User: The target is a bacterial putative restriction endonuclease domain-containing protein, possibly a single domain of it: MAAPQRLLTGAFTVETYHRLGELGVFHEDDRVELINGQVVPLTPIGDAHAACVQRLSTYLGQRMQLPVFVSTQNPVVLDPRWEPQPDIAVARREAGLAGHWRVTARDVLLIIEVADSSLPYDRDVKIPQYAESGIPEAWLVDVNAERISVYRDPGPQGYRKVAEFSRGETLRPMRLPATEITTEEILG

The starting design is a 68-residue minibinder: MDPETREILQELFERRRKAKNLDERLKVLRRYLKRFKKMYKENPSEDIEEAILLVKFQIDIVEAMKAQ

Structure prediction before any mutation:
Amino acid sequence: MAAPQRLLTGAFTVETYHRLGELGVFHEDDRVELINGQVVPLTPIGDAHAACVQRLSTYLGQRMQLPVFVSTQNPVVLDPRWEPQPDIAVARREAGLAGHWRVTARDVLLIIEVADSSLPYDRDVKIPQYAESGIPEAWLVDVNAERISVYRDPGPQGYRKVAEFSRGETLRPMRLPATEITTEEILG
Amino acid sequence: MDPETREILQELFERRRKAKNLDERLKVLRRYLKRFKKMYKENPSEDIEEAILLVKFQIDIVEAMKAQ
Repeated sequence: MAAPQRLLTGAFTVETYHRLGELGVFHEDDRVELINGQVVPLTPIGDAHAACVQRLSTYLGQRMQLPVFVSTQNPVVLDPRWEPQPDIAVARREAGLAGHWRVTARDVLLIIEVADSSLPYDRDVKIPQYAESGIPEAWLVDVNAERISVYRDPGPQGYRKVAEFSRGETLRPMRLPATEITTEEILG
Repeated sequence: MDPETREILQELFERRRKAKNLDERLKVLRRYLKRFKKMYKENPSEDIEEAILLVKFQIDIVEAMKAQ
């Protein structure tokens, strides 16, 4: 009997997804992530999105001290079938930045997704997954509407608390209450 | 994976890397898909079947990127 074809059936795990990369299956220009066992391309990045990510990375990075750090557009392993690339992940790791590692759900204090053209995907696919994975807090930055949704209290049916912020306000991560960032700093 | 199948996959990866755009990359992928399917008909094997699935998967990725 032939061996199981799990690697190539379209229901990938993080392990089989990483093996595809080791085999050379992904072209160097392929920007992909693993979502619910499916390998999907990342949404193309426009100028407004890139500027917002840069502001978040810079301002939050300046306000963090190890072992808390900012991870920008790097993979996060949420569970065997979910390895998204969030725009920002604020994480805590006792070893800090030493070694070769990947951020996992247990490391994460906050995830931020910046949505330009990707708002429905981020809101309806990624945010619910972050809640299911136990990510304590997620922000969704809608650069077009200039609105930031803050999701808290994760559970299997999603986040139980949502608050919206607009220009003139200040946000504070729940797990980092001494850290502040203004909506003007995020939105530019 | 057997050496012949691996060598043909490496050839595919090299030609794919030289493609200038997504349409050209898709043409390369479809050429190799046809080649592997012919090889499978002549001498079925798990390694050739796996190569076919890898190429089909790459085609799916390229088509998804084009739809953006």

Where do they meet?

Advisor: The binder's third helix lies across a largely hydrophobic target surface including Leu8, Phe12, Val25, Phe26 and Pro41. Its first two helices meet the target loop from Gly24 to Asp30. All structures and binding outcomes here are computed predictions, not measurements.

User: What do the binder changes Glu50→Val and Leu53→Glu do to the strength of the complex?

Advisor: They are predicted to weaken it. In helix 3, Leu53 rests against target Leu8, while Glu50 grazes target Leu7 and Leu8. The variant cannot be placed reliably. A charge beside these leucines may be unfavorable, but the two changes cannot be separated.

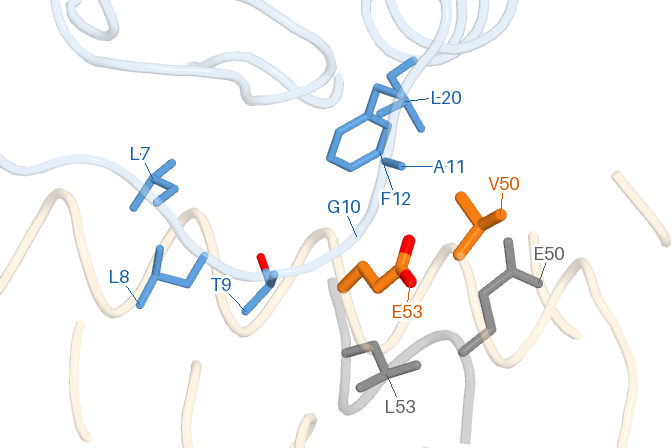
Leu53→Glu and Glu50→Val near target Leu7, Leu8 and Phe12, with old side chains gray, new ones orange and target residues blue. Throughout, dashed lines are the polar contacts of just the one model drawn; the discussion ignores those that don't recur across predictions.

User: In the model, do Arg17→His and Ala64→Ile tighten or loosen the complex?

Advisor: They loosen the modelled complex. Binder Arg17 only brushes target His27, and Ala64 sits against target Pro41. Branched isoleucine might crowd that proline, though no dependable pose emerges to show it.

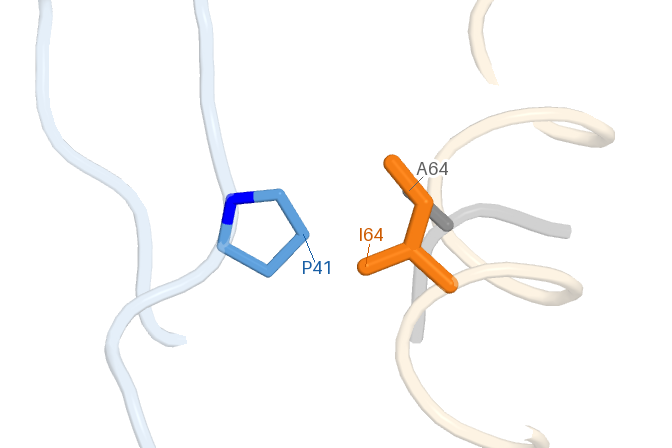
Ala64→Ile beside target Pro41.

User: Give a verdict on Arg16→Glu: tighter, looser or the same?

Advisor: Much looser, by prediction. From helix 1, Arg16 hydrogen-bonds to the backbone of target Gly24 and Val25 and leans on His27. The variant has no trustworthy placement, plausibly because glutamate cannot donate those bonds and brings negative charge toward target Asp30.

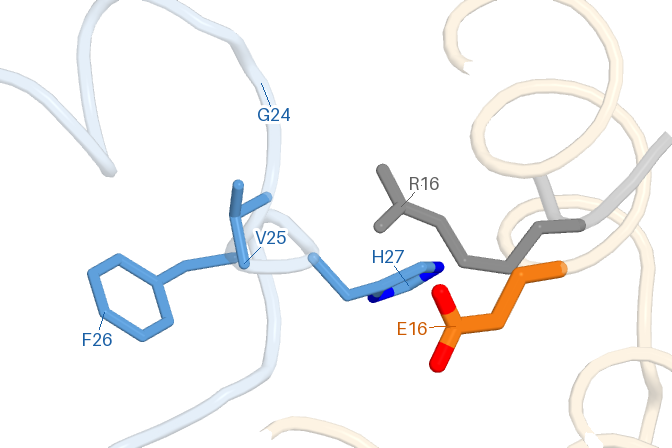
Arg16→Glu beside target Gly24, Val25, Phe26 and His27.

User: Tell me what Arg17→Ser and Leu53→Phe do to affinity.

Advisor: They raise predicted affinity, so this design replaces the start as the baseline for further changes. The binder shifts, and position 53 trades target Leu8 for Phe12, while Ser17 skims target His27 as arginine did. Packing between aromatic rings is a likely explanation, although the change is not isolated.

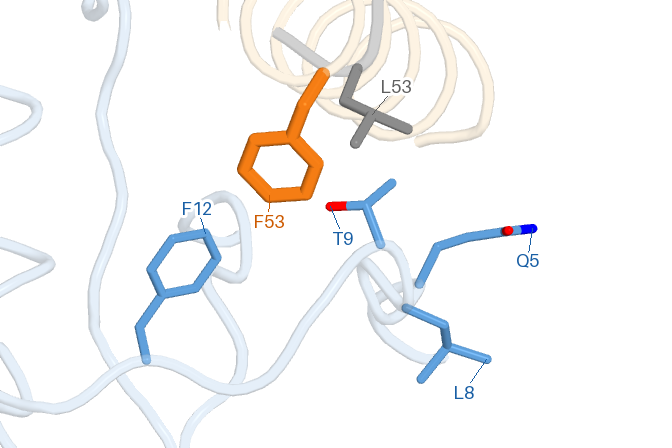
Leu53→Phe near target Leu8, Thr9 and Phe12.

User: What do Phe13→Leu and Phe53→Tyr do to the strength of the complex?

Advisor: They weaken it in the model. Binder Phe13 covers target Gly24 and Val25, whereas leucine reaches only Gly24. Tyr53 keeps target Phe12, adds Thr9 and hydrogen-bonds to the Gly10 backbone. An added hydrogen bond evidently does not guarantee a better design overall.

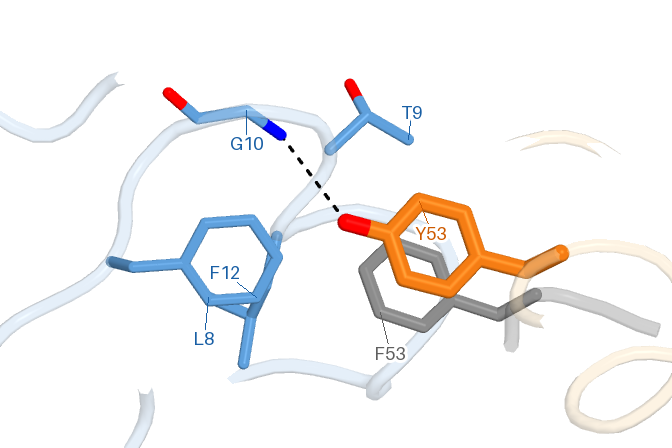
Phe53→Tyr near target Thr9, Gly10 and Phe12.

User: Do Leu12→Gln and Ser17→Arg tighten or loosen the complex?

Advisor: They tighten the modelled complex greatly, and both enter the baseline. The contacts do not explain why. Binder position 12 has no lasting contact with the target before or after, and the restored Arg17, like serine, only grazes target His27.

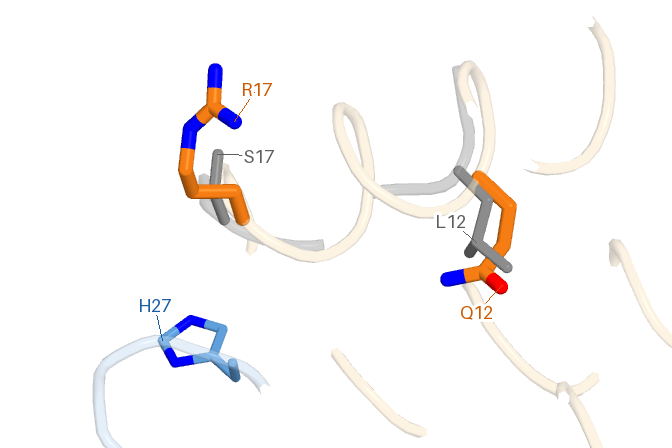
Ser17→Arg and Leu12→Gln, shown with target His27.

User: What is the verdict on Arg16→Met with Gln58→Thr?

Advisor: Much looser predicted binding. Methionine cannot make Arg16's hydrogen bonds and scarcely meets the target loop, while Thr58 keeps glutamine's contact with target Val25. Binder Phe57 also loses target Phe26. Binder Arg17 now bonds to target Gly24 and His27, apparently without making up the loss.

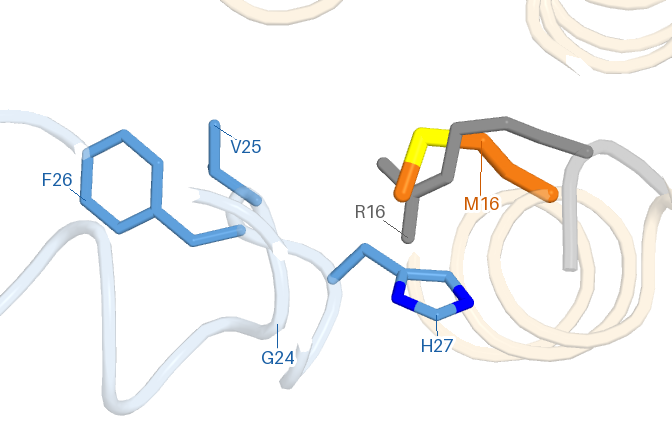
Arg16→Met beside target Gly24, Val25 and His27.

User: Tell me what Arg25→Ser and Gln68→Leu do to affinity.

Advisor: They lower computed affinity sharply. Arg25, in helix 2, lies against target His27 and forms a salt bridge with Asp30; serine holds neither. At the binder's tail, Leu68 still meets target Pro44 but loses glutamine's hydrogen bond to the Leu42 backbone. Binder Arg16 also leaves its backbone partners for target Asp30. Any of these losses could contribute.

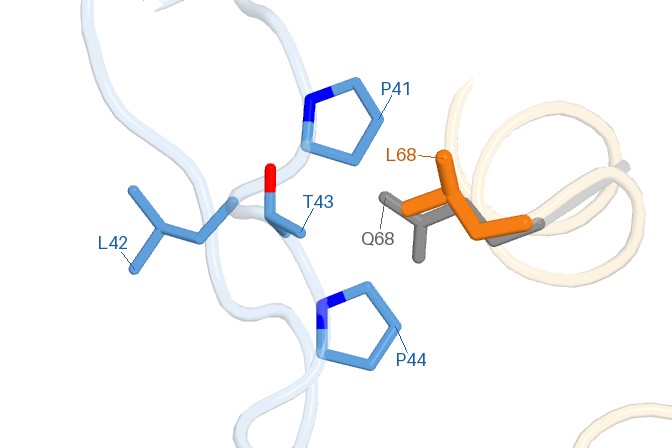
Gln68→Leu beside target Pro41, Leu42 and Pro44.

User: What does Leu54→Met do to the strength of the complex?

Advisor: It is expected to weaken it. In the baseline, Leu54 in helix 3 touches target Leu7; methionine meets target Val25 instead. Both side chains are hydrophobic, so the shorter, branched shape of leucine probably suits this spot better.

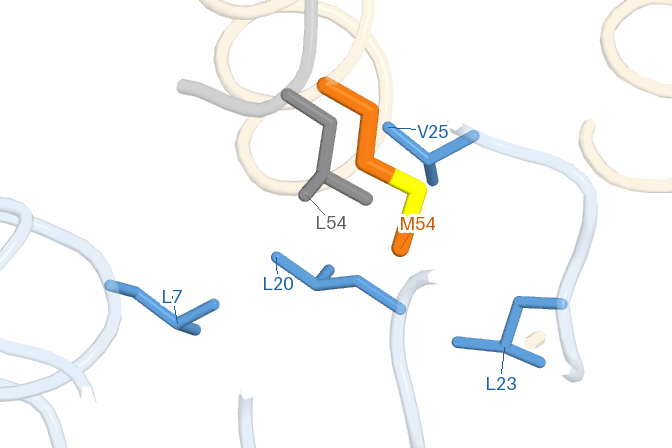
Leu54→Met among target Leu7, Leu20, Leu23 and Val25.

User: Do Asp47→Leu and Phe53→Leu tighten or loosen the complex?

Advisor: They loosen it greatly in the model. The baseline's Asp47 forms a salt bridge with target Arg6, and Phe53 spreads over target Leu7 through Gly10 as well as Phe12. The variant finds no convincing position, perhaps because it gives up a charge pair and a broad ring together.

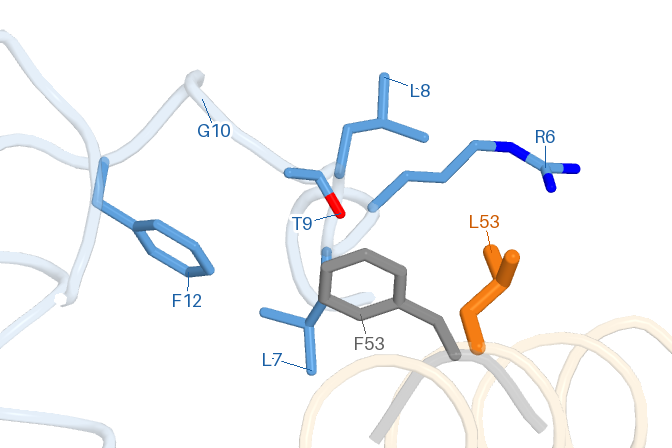
Phe53→Leu near target Arg6 through Gly10 and Phe12.

User: Give a verdict on Gln10→Arg with Arg25→Asn.

Advisor: Far looser, the prediction says. Binder Gln10 hardly reaches target Leu23, whereas Arg25 engages target His27 and Asp30. The new arrangement is uncertain, but short, neutral asparagine cannot form the salt bridge. That is a plausible cause, though Arg10 may contribute.

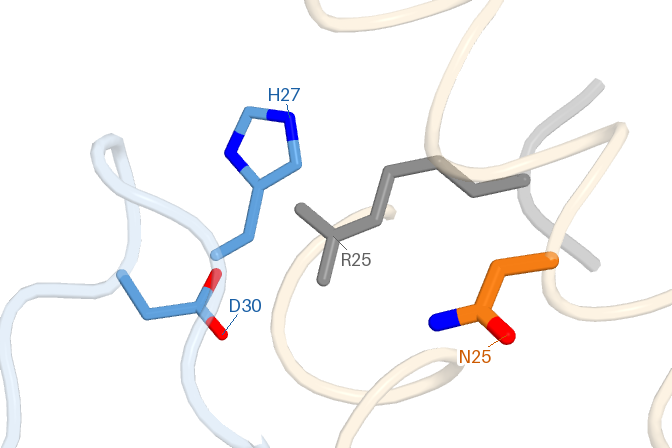
Arg25→Asn near target His27 and Asp30, with the variant laid onto the earlier design's pose.

User: Tell me what Phe13→Leu alone does to affinity.

Advisor: It lowers predicted affinity. Leucine again keeps target Gly24 and loses Val25, although binder Gln68 gains contact with target Pro41. The larger ring seems to cover this loop better. This change may therefore account for the earlier result with Tyr53, whose own effect stays unknown.

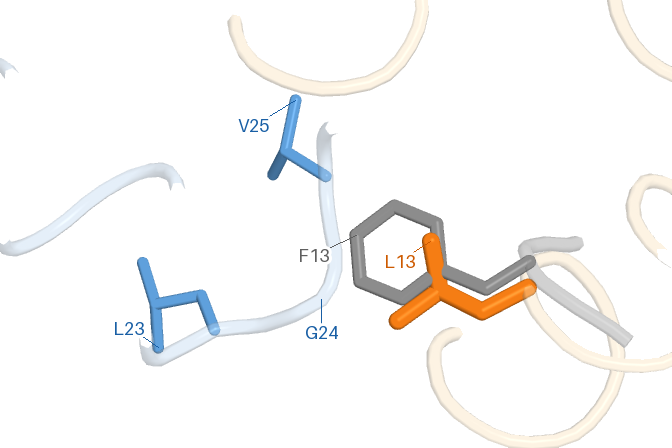
Phe13→Leu beside target Leu23, Gly24 and Val25.

User: What does Ile61→Leu do to the strength of the complex?

Advisor: It strengthens the modelled complex and joins the baseline. In helix 3, Ile61 only skirts target Asp30, Val39 and Pro41, while leucine settles against Phe26, Val32 and Pro41. Binder Gln68 also picks up target Pro41. The two side chains are the same size, so moving the branch farther from the backbone probably improves the fit.

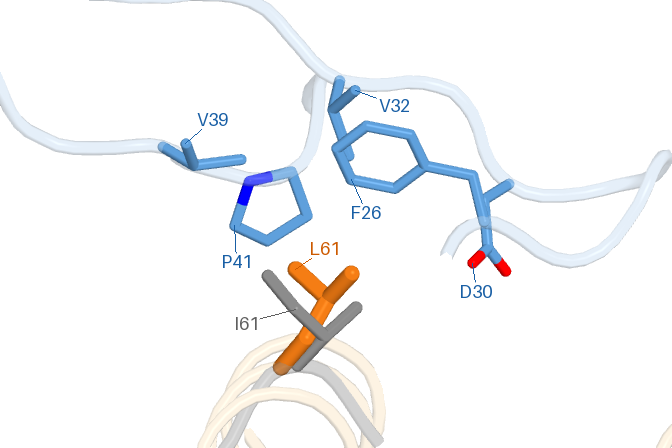
Ile61→Leu among target Phe26, Val32, Val39 and Pro41.

User: Do Arg25→Leu and Gln58→Leu tighten or loosen the complex?

Advisor: They are predicted to loosen it severely. The baseline's Arg25 meets target His27 and Asp30, and its Gln58 rests on target Val25. With no reliable pose for the variant, the lost salt bridge is a reasonable suspect, but Leu58's share is unknown.

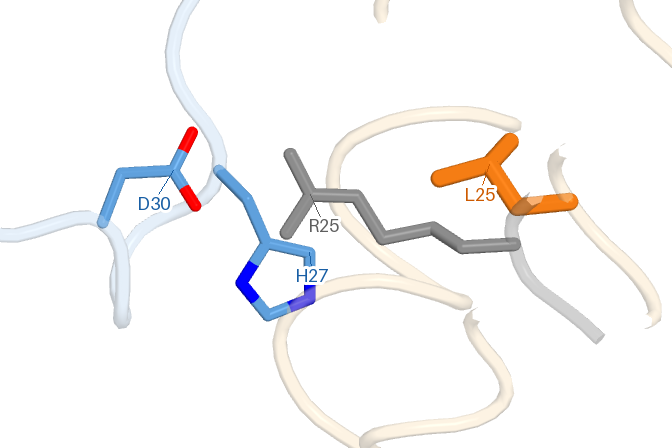
Arg25→Leu near target His27 and Asp30, with the variant superimposed on the earlier design's pose.

User: And Arg25→Gln: tighter, looser or the same?

Advisor: Looser, as computed. Glutamine stays against target His27 and hydrogen-bonds to it, but loses the salt bridge to Asp30. Binder Arg16 takes over that bridge and gives up its bond to target Gly24. This suggests that a positive charge at binder position 25 leaves Arg16 free to hold the loop's backbone.

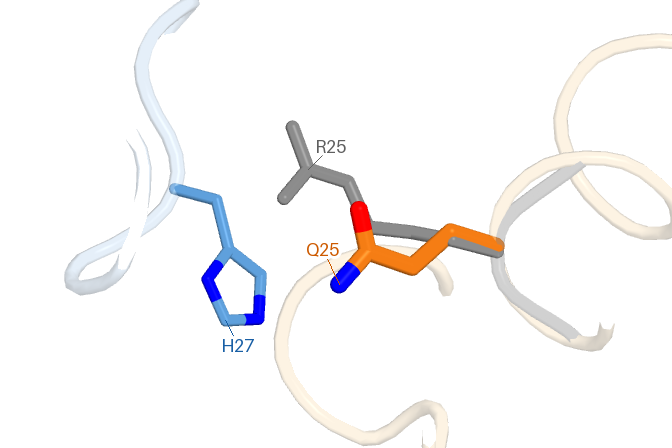
Arg25→Gln beside target His27, with the old binder laid onto the new pose.

User: Which design comes out best overall?

Advisor: The one carrying Leu12→Gln, Leu53→Phe and Ile61→Leu, with Arg17 back as it began. It is predicted to bind far better than the start, with a confidently modelled interface.

Its sequence is: MDPETREILQEQFERRRKAKNLDERLKVLRRYLKRFKKMYKENPSEDIEEAIFLVKFQIDLVEAMKAQ

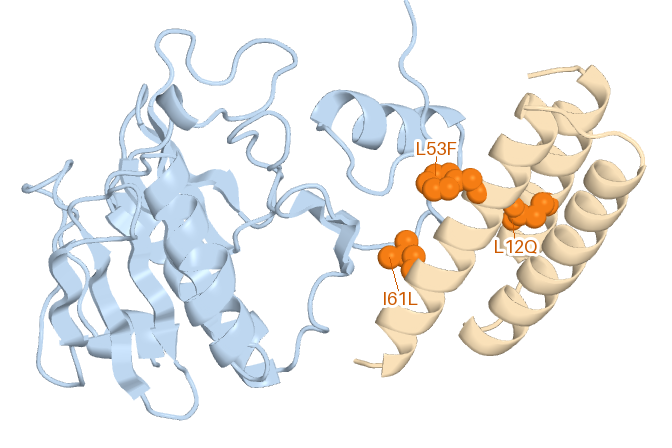
The final complex, with the target pale blue, the binder pale orange and side chains that differ from the start as orange spheres.

User: What does this target want from a binder?

Advisor: The predictions favor a well-fitted hydrophobic face on helix 3. An aromatic Phe53 covers the target's Leu7 to Thr9 and Phe12, Leu54 meets target Leu7, and Leu61 fits against target Phe26, Val32 and Pro41. Between them, binder Phe57 makes broad contact, though no design varies it.

Along the target loop, they favor a large ring at binder position 13, Arg16 to hydrogen-bond the backbone, and Arg25 to pair with target Asp30. At the edges, the best design keeps an acidic residue near target Arg6 (now Glu46), a small Ala64 against target Pro41, and Gln68 bonded to target Leu42. None of these edge residues is tested alone, nor is the binder's favorable pairing of Gln12 with Arg17.

The predictions argue against replacing binder Arg16 or Arg25, shrinking Phe13, or putting methionine at 54. With less certainty, since those changes come in pairs, they also disfavor a negative charge at binder position 53 and extra bulk at 64.